Target, the bacterial replication initiator DnaA, C-terminal domain: MPDHIHKEIPQQRSLGKSVEPEKVLEKAAGILNCDLDDIRHLRRISRSTKDDRDLLVYLIWKTCMLPNKGTGRLFGMTYSAVSHILSSMRTRMQKEYDLRAKYKHIYSLCKM
Starting binder, a nanobody (VHH): QVQLQESGGGLVQAGGSLRLSCVASGRISSDDTMVWFRQAPGKERKFVAAIKRTKANYAESVKGRFTISRDNAKNTVHLQMNSLKPEDTAVYYCHSVNFNTMEAYWGKGTQVTVSS

Co-folded model of the target and the binder:
């Protein structure tokens, strides 16, 4: 049974049905100017890159319906690192208007 | 308030080239993401290419044929379109967004028609 976070997941069918999560990630990272190789391979990344990484993790998990282990493989991180990021991002999405606006804008551009 | 204006569209035969320009009425910074989208009749608007600073990315269908570039001194972004195909026929839209301020703008579009 899929664990629906919100009933809004059905609105993301074009992202989840015909496009591989890797392709979604590459598009979203490109729009954000976020270097996926740096995220996957460097031990130290800037705060702004870390914030964009966390947003990308959240986007992929929510729009591609991947479990945390699968999401971790895309980013070169462990299941528990993903779980920590998602827990933090869920809280931030509730409290931070600018972060929600950034997420919604990226999502809109990726759905295209 | 920024206004975006596309130009350079037109009719071209398959295999030909066009260069689109998008000029902003206000200053755009290298931190603004500039994006080209296209919309064929009856279809949803689709991503073509984006650039932020010096890094560009492309939809798979246009990789190797299209090149996005920007001239920040002239507040202009370009889309060089080579090896055009009838499938590239669409209205092409310029979009800008600053992800720090969330200010975003759309142009009015320019028609590209590729005949076989």
């Amino acid at each position: 049974m899929p664990d629906h976070i919100h009933k809004e997941i059905p609105q993301q069918r074009s992202l989840g049905k015909s496009v591989e999560p890797e392709k979604v990630l590459e598009k979203a990272a490109g729009i954000l100017n976020c270097d996926l190789d740096d995220i996957r391979h460097l031990r130290r990344i800037s705060r702004s890159t870390k914030d964009d990484r966390d947003l990308l993790v959240y986007l992929i998990w929510k729009t591609c319906m991947l479990p945390n282990k699968g999401t971790g493989r895309l980013f070169g991180m462990t299941y528990s690192a993903v779980s920590h990021i998602l827990s933090s991002m869920r809280t931030r999405m509730q409290k931070e208007y600018d972060l929600r606006a950034k997420y919604k804008h990226i999502y809109s551009l990726c759905k295209m | 308030q920024v206004q975006l204006q596309e130009s350079g569209g037109g009719l071209v035969q398959a295999g030909g080239s066009l260069r689109l320009s998008c000029v902003a009425s206000g200053r755009i910074s290298s931190d603004d993401t500039m994006v080209w989208f296209r919309q064929a009749p009856g279809k949803e608007r689709k991503f073509v290419a984006a650039i932020k600073r010096t890094k560009a990315n492309y939809a798979e269908s246009v990789k190797g044929r299209f090149t996005i570039s920007r001239d920040n001194a002239k507040n202009t972004v370009h889309l060089q379109m080579n090896s055009l195909k009838p499938e590239d026929t669409a209205v092409y839209y310029c979009h800008s967004v600053n992800f720090n301020t969330m200010e975003a703008y759309w142009g009015k579009g320019t028609q590209v028609t590729v005949s076989s």

DnaA starts chromosome replication in bacteria, and its C-terminal domain is the part that grips DNA. The poses here were modelled, and every rise or fall in binding was computed too; nothing was measured. Residues were numbered in sequence along each chain, not by an antibody scheme.

The site was mostly helical. One side ran from Glu26 to Leu32 and on into a short loop at Asn33, Cys34 and Asp35; the other was a helix carrying Ala101, Lys102, His105, Ile106 and Leu109, with Met112 near the chain's end. It mixed greasy side chains with charged and polar ones.

The starting nanobody met it in three places. In CDR3, binder His95 hydrogen-bonded to target His105, Val97 lay against the same histidine, Phe99 reached Ile31, Leu32, Lys102, His105 and Ile106, and Met102 covered Ala101, Lys102 and His105. In CDR2, Lys52 touched Asn33 and Asn57 touched Gly30. Framework residues Phe37, Arg45, Phe47 and Trp106 covered Lys27, Ile31, Leu109 and Met112. This design was the first reference.

### Round 1: T33L with M102E

Two swaps were made together, T33L in CDR1 and M102E in CDR3, and computed binding went down by a large margin. The reference stayed as it was. Binder Thr33 had only grazed target Ile31, while binder Met102 had lain across Ala101, Lys102 and His105. With both swaps in place the model gave no trustworthy placement, so no new contacts could be read. An acid might have been expected to suit the target's Lys102, so charge alone did not explain the drop, and the pair could not be separated.

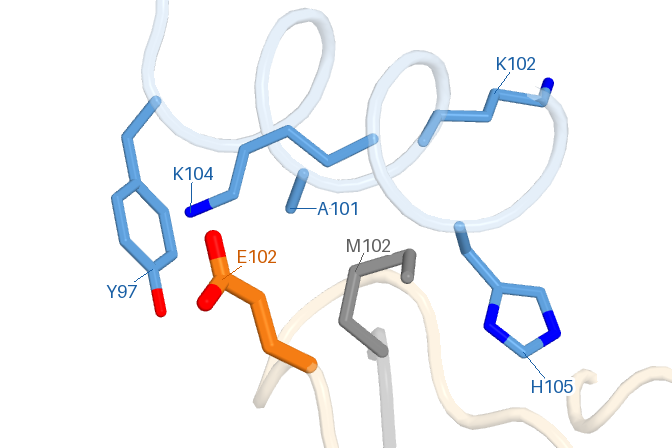
Close-up of M102E, old side chain gray and new one orange, with target residues Tyr97, Ala101, Lys102, Lys104 and His105 in blue. In every panel, a dashed line is a polar contact in that particular model; some don't hold up in repeat predictions, and the text doesn't count them.

### Round 2: K55L with M102F

K55L in CDR2 and M102F in CDR3 were tried together on the starting design. The pair was predicted to diminish binding, and neither swap was kept. Binder Lys55 had sat loosely near Asn33 and Asp35; Leu55 lay against Asn33 and hydrogen-bonded to it through its own backbone. Phe102 still covered the target's Ala101 and Lys102 and added Asp98, but it gave up His105, and binder Phe99 lost Ile31. Those losses in CDR3 may have outweighed the gain at Asn33, though the round could not say which swap was to blame.

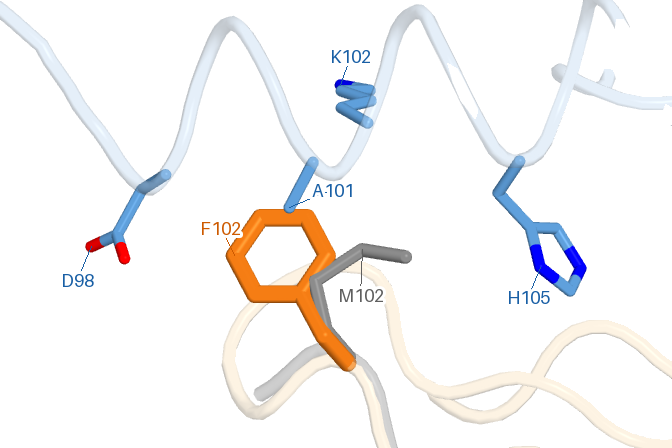
Close-up of M102F with target residues Asp98, Ala101, Lys102 and His105.

### Round 3: R53F

The swap was R53F, in CDR2. Computed binding held level, and the reference was unchanged. Binder Arg53 had no steady contact with the target, and neither did Phe53. A side chain that touches nothing before or after would be expected to matter little, even when a positive charge is traded for an aromatic ring.

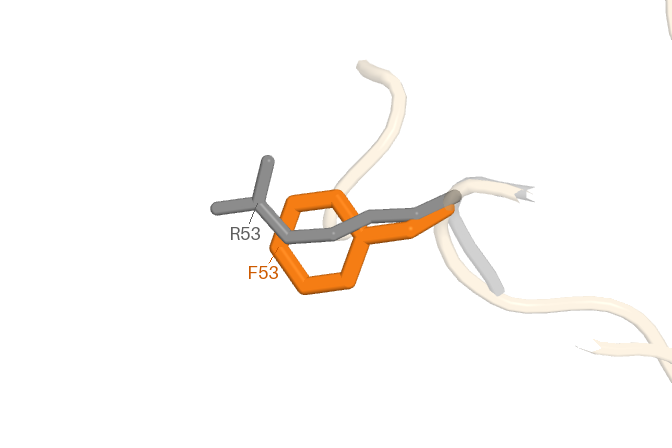
Close-up of R53F, with the old binder laid onto the new pose and no target residue close enough to be drawn.

### Round 4: R53T

The same CDR2 position then took a small polar residue, R53T. Predicted binding was again essentially unmoved, and Arg53 stayed in the reference. Thr53 came just within reach of the target's Asn33, where arginine had found no steady partner. So slight a touch probably added little.

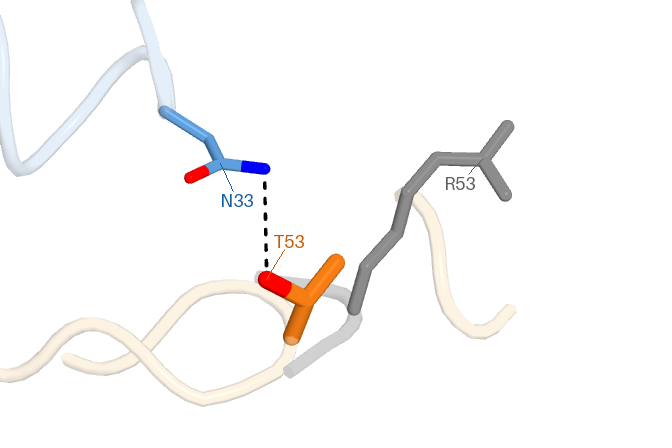
Close-up of R53T with target residue Asn33.

### Round 5: V97Q

In CDR3, V97Q replaced a small greasy side chain with a longer polar one. Computed binding went down sharply, and the swap was dropped. Binder Val97 had rested against the target's His105, in the middle of the CDR3 contact. With Gln97 the complex could not be placed reliably, so its new contacts are unknown. The likeliest reading is that an uncharged polar group was a poor replacement for a greasy one here.

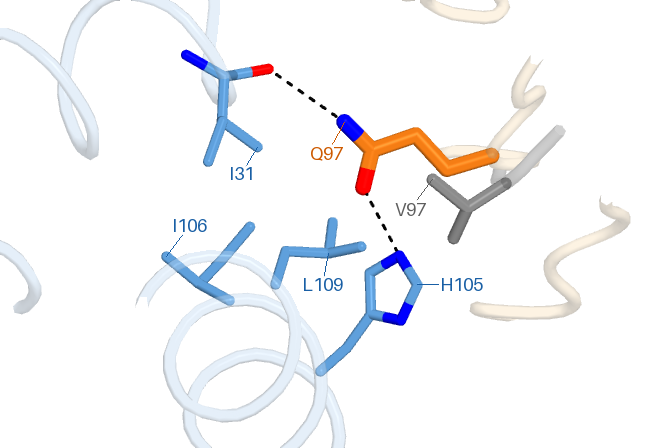
Close-up of V97Q with target residues Ile31, His105, Ile106 and Leu109.

### Round 6: V97I

V97I kept position 97 greasy and made it slightly larger. It was predicted to boost binding, and Ile97 was carried forward in a new reference. The contact with the target's His105 remained, now made by a bigger side chain, which may account for the gain. Other changes were mixed: binder Glu44 came against Met112, but binder Phe99 lost Ile31, and binder Glu60 drew near Glu26, a pairing of like charges.

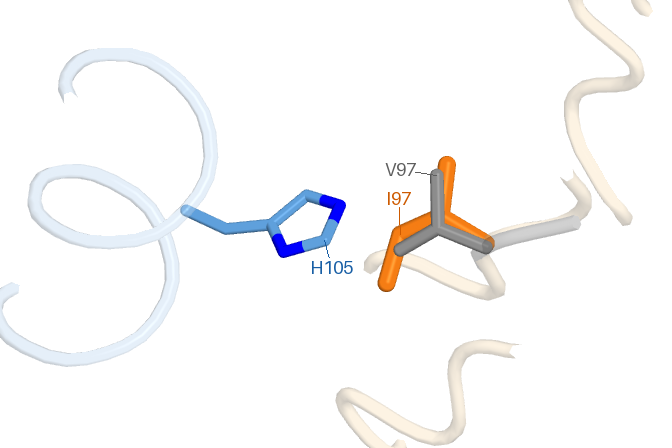
Close-up of V97I with target residue His105.

### Round 7: N57D with I97L

From the Ile97 reference, N57D in CDR2 was combined with I97L in CDR3. Computed binding fell a long way, and both were discarded. Before the swaps, binder Asn57 lay on the target's Gly30 and Ile97 on His105. Afterwards there was no dependable pose, so neither new side chain could be assigned a contact. One swap added a negative charge and the other only reshaped a greasy side chain, but this round alone could not divide the damage between them.

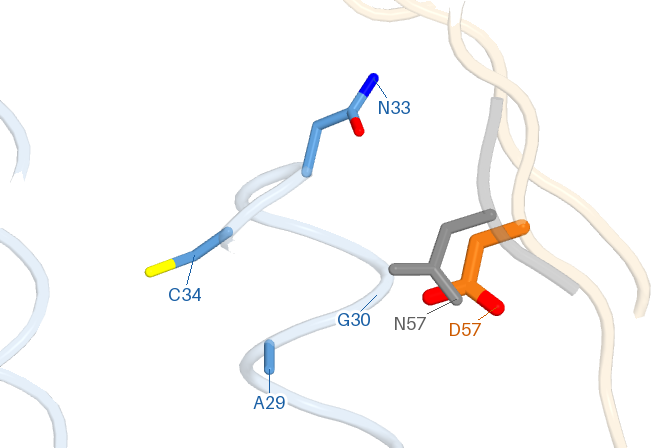
Close-up of N57D with target residues Ala29, Gly30, Asn33 and Cys34.

### Round 8: F99L

F99L exchanged the aromatic ring in CDR3 for a smaller greasy side chain. It was predicted to diminish binding severely, and Phe99 was retained. In the reference, binder Phe99 touched Leu32, Lys102, His105 and Ile106 of the target. Leu99 held on to only Leu32 and Lys102. The smaller side chain, without a ring, probably could not cover the same area.

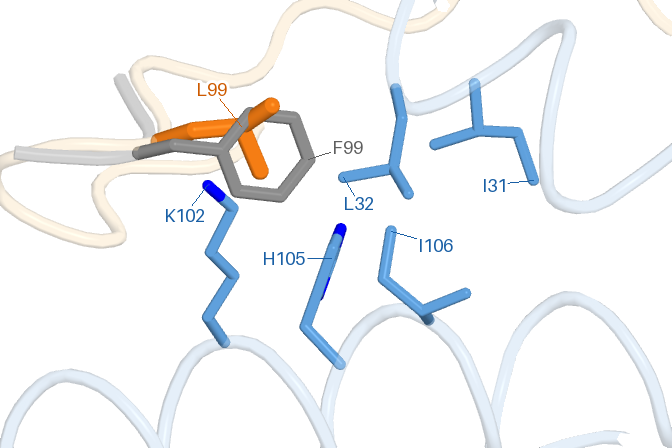
Close-up of F99L with target residues Ile31, Leu32, Lys102, His105 and Ile106.

### Round 9: I97N

I97N put a polar amide at position 97 of CDR3. Computed binding went down, and Ile97 stayed. Here the pose could be read: Asn97 exchanged greasy contact with the target's His105 for a hydrogen bond to it. Binder Asn57 also gained a hydrogen bond to the backbone of Asn33, and Phe99 regained Ile31, while Phe37 let go of Leu109 and Glu44 of Met112. The new hydrogen bonds apparently did not repay the greasy contact that was lost, which agrees with the result for glutamine.

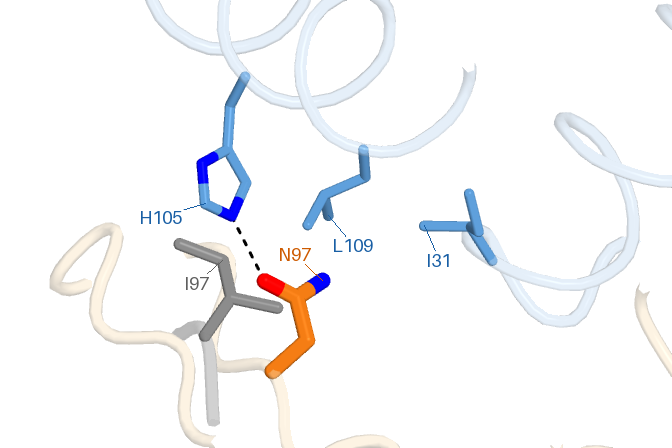
Close-up of I97N with target residues Ile31, His105 and Leu109.

### Round 10: K52Y with A104V

K52Y in CDR2 and A104V in CDR3 went in together. The pair sent computed binding down by a large margin, and neither was adopted. Tyr52 touched the target's Asn33, just as Lys52 had, and Val104 made fuller contact with His105 than Ala104. Elsewhere, binder Lys55 lost its backbone hydrogen bond to Asn33, and Glu44 came away from Met112. Those losses fit the direction, but the contacts did not explain so large a fall.

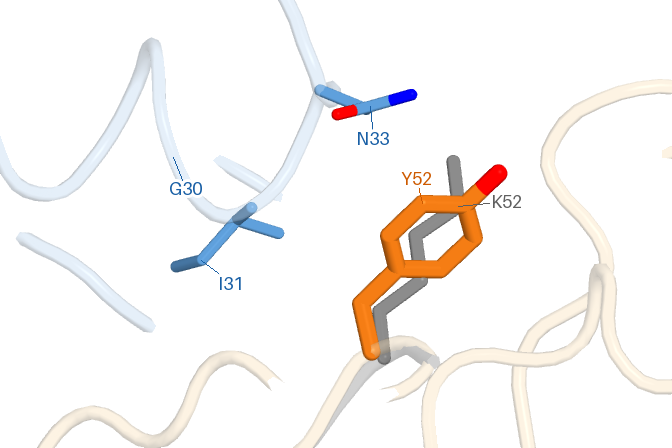
Close-up of K52Y, with the old binder laid onto the new pose and target residues Gly30, Ile31 and Asn33.

### Round 11: Y58S

Y58S cut a large aromatic side chain in CDR2 down to a small polar one. Computed binding went up, and Ser58 joined Ile97 in the reference. Binder Tyr58 had merely brushed the target's Glu26, and Ser58 had no steady contact at all. Binder Lys55 settled against Asn33, yet Phe99 lost its contact with His105 and Glu44 lost Met112. On balance, the contacts did not account for the improvement.

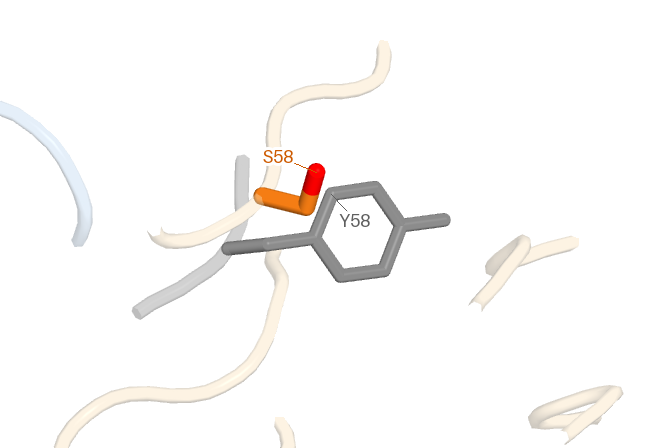
Close-up of Y58S, with no target residue close enough to be drawn.

### Round 12: N57M

With Ile97 and Ser58 in place, N57M brought a long greasy side chain into CDR2. It was predicted to diminish binding, so Asn57 was kept. In this reference, binder Asn57 hydrogen-bonded to the target's Asn33. Met57 gave that up and hovered loosely near Glu26, Lys27 and Ala29. Binder Lys55 also left Asn33, although Lys52 moved onto it and Phe99 regained Ile31 and His105. A lost polar contact with no firm greasy one in its place is a plausible cause.

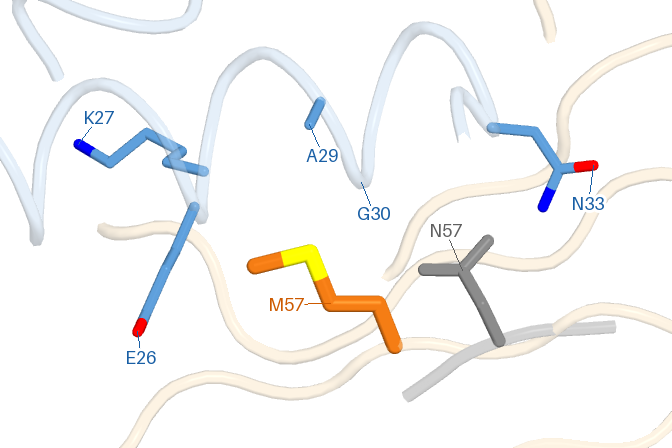
Close-up of N57M with target residues Glu26, Lys27, Ala29, Gly30 and Asn33.

### Round 13: N57D

N57D was now tested by itself at the same CDR2 position. Computed binding dropped steeply, and the reference was untouched. Binder Asn57's hydrogen bond to the target's Asn33 could not be traced any further, because no reliable pose came back with Asp57. The swap is close in size but adds a negative charge, and the target's Glu26 and Asp35 lie in this region, so repulsion is a reasonable guess. The result also showed that this swap could do serious harm without I97L beside it.

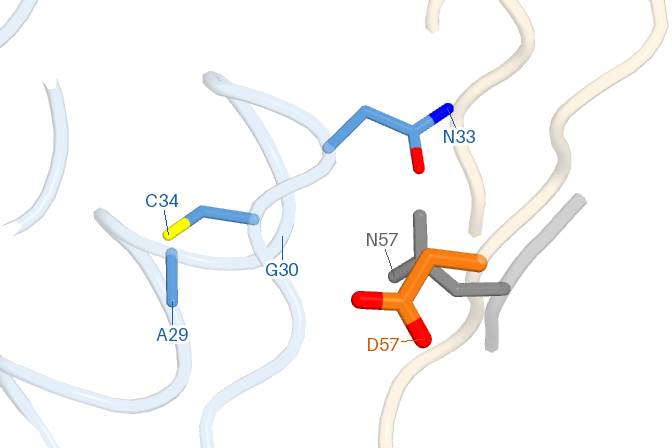
Close-up of N57D with target residues Ala29, Gly30, Asn33 and Cys34.

### Round 14: F99W

F99W replaced one aromatic side chain in CDR3 with a larger one. Predicted binding barely shifted, and Phe99 remained. In the reference, Phe99 touched Leu32, Lys102 and Ile106 of the target; Trp99 touched those and also Ile31 and His105. The added contacts brought no computed benefit, but keeping an aromatic ring may be why nothing was lost, in contrast to leucine.

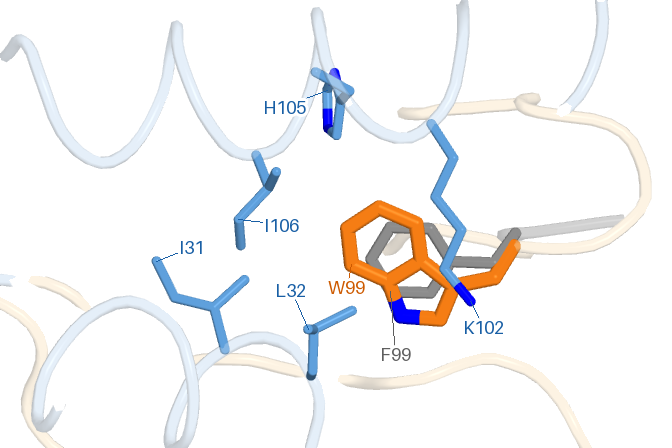
Close-up of F99W with target residues Ile31, Leu32, Lys102, His105 and Ile106.

### Round 15: A50S with N57M

A50S and N57M, both in CDR2, were made together. Computed binding went up, and both were carried into the reference. Binder Ala50 had only skimmed Gly30 and Asn33; the side chain of Ser50 hydrogen-bonded to the backbone of Gly30 and also to Asn33. Met57 now lay firmly against Asn33, Cys34 and Asp35, and binder Lys52 gained Asn33, while His95 lost Leu109. Serine may have supplied the polar contact that Asn57 gave up. N57M had hurt when made alone in this same reference, so the gain depended on A50S being present, though A50S was never tried alone.

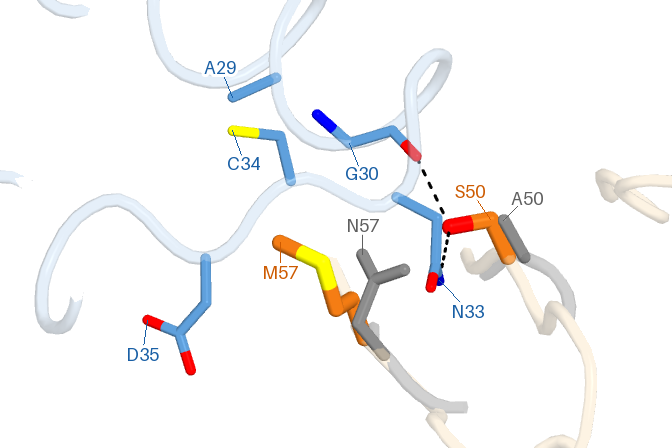
Close-up of N57M and A50S with target residues Ala29, Gly30, Asn33, Cys34 and Asp35.

### Round 16: H95Y with M102K

Two CDR3 swaps, H95Y and M102K, were tested as a pair. Computed binding stayed about where it was, and neither was taken up. Tyr95 kept the hydrogen bond to the target's His105 and added contact with Leu109. Lys102 of the binder formed a salt bridge with Asp98 and still touched Ala101, but lost the target's Lys102 and His105. The new charge pairing may roughly have offset the lost contacts.

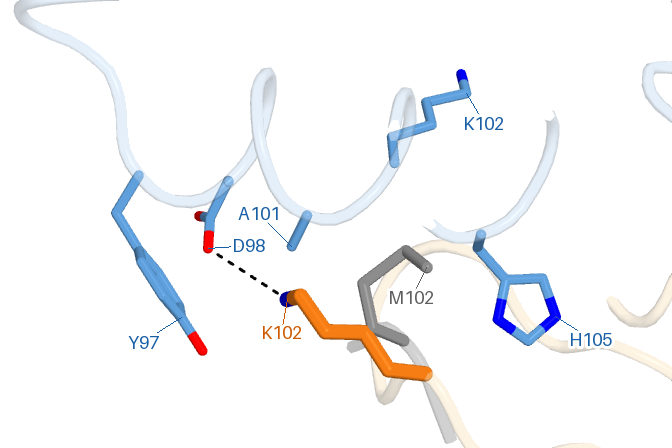
Close-up of M102K with target residues Tyr97, Asp98, Ala101, Lys102 and His105.

### Round 17: V35S

V35S placed a small polar residue in CDR1. It was predicted to diminish binding, and Val35 stayed. Binder Val35 had only lightly touched the target's Ile31, and Ser35 did not hold even that. Nearby, Arg45 lost its backbone hydrogen bond to Lys27, and Phe47 lost its contact with the same lysine. A polar side chain was probably less at home beside isoleucine than a greasy one.

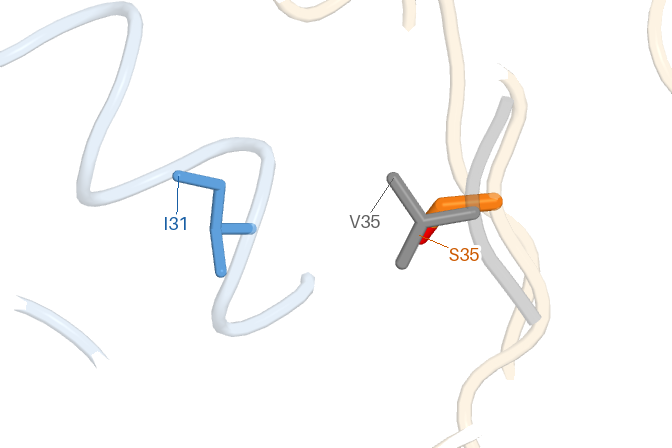
Close-up of V35S with target residue Ile31.

### Round 18: M102L

M102L exchanged one greasy CDR3 side chain for another. Computed binding was nearly flat, and Met102 was kept. Leu102 still covered the target's Ala101 and Lys102 but lost His105, while binder Phe99 picked up Ile31. The two side chains are similar in size and character, which fits the small effect.

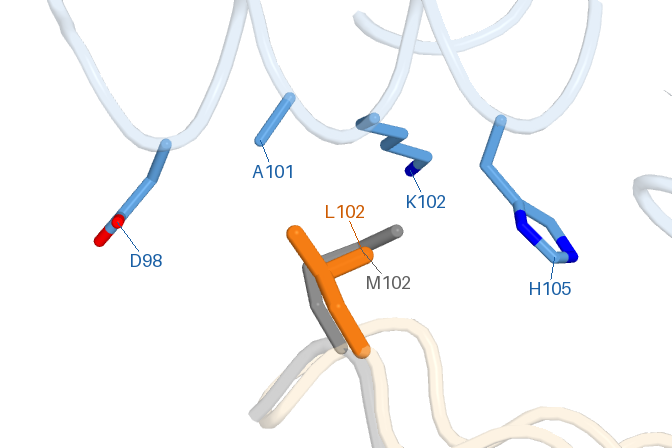
Close-up of M102L with target residues Asp98, Ala101, Lys102 and His105.

### The design that stood at the end

The best design was the reference set in round 15, which carried V97I, Y58S, A50S and N57M. Its computed binding was far above that of the starting nanobody, and its modelled interface was confident.

Final binder: QVQLQESGGGLVQAGGSLRLSCVASGRISSDDTMVWFRQAPGKERKFVASIKRTKAMSAESVKGRFTISRDNAKNTVHLQMNSLKPEDTAVYYCHSINFNTMEAYWGKGTQVTVSS

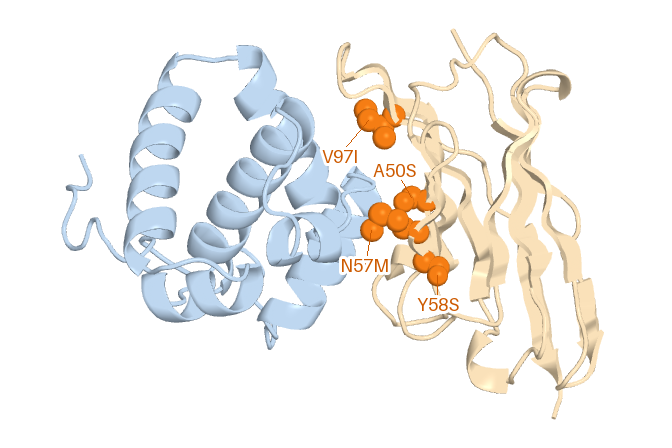
The whole final complex, target pale blue and binder pale orange, with the side chains that differ from the start shown as orange spheres.

### What this target wants from a binder

The predictions favor a greasy and aromatic CDR3 against the helix that carries Lys102 and His105. Position 97 wants a greasy side chain on His105: isoleucine did better than valine, and glutamine and asparagine both did worse. Leucine there was seen only alongside the harmful N57D, so it remains open. Position 99 wants an aromatic ring, with phenylalanine and tryptophan about equal and leucine much poorer.

Position 102 accepted methionine or leucine. Lysine held level together with H95Y, while glutamate and phenylalanine appeared only in pairs that did worse. At position 95, a side chain that can hydrogen-bond to His105 looks useful, but tyrosine was tested only with M102K.

Around Asn33, CDR2 is predicted to do best with serine at 50 and methionine at 57 together. Methionine at 57 without that serine was worse, and aspartate there is best avoided. Serine was favored over tyrosine at 58, for reasons the contacts leave unclear. Position 53 has little influence. Lysine at 52 touches Asn33 in the final model, but its only replacement came with A104V, so its importance is unsettled.

In CDR1, valine at 35 was favored over serine. Framework residues Phe37, Arg45, Phe47 and Trp106 cover Lys27, Gly30, Ile31, Leu109 and Met112 in the final model; they were never varied, so keeping them is the cautious choice, not a tested one.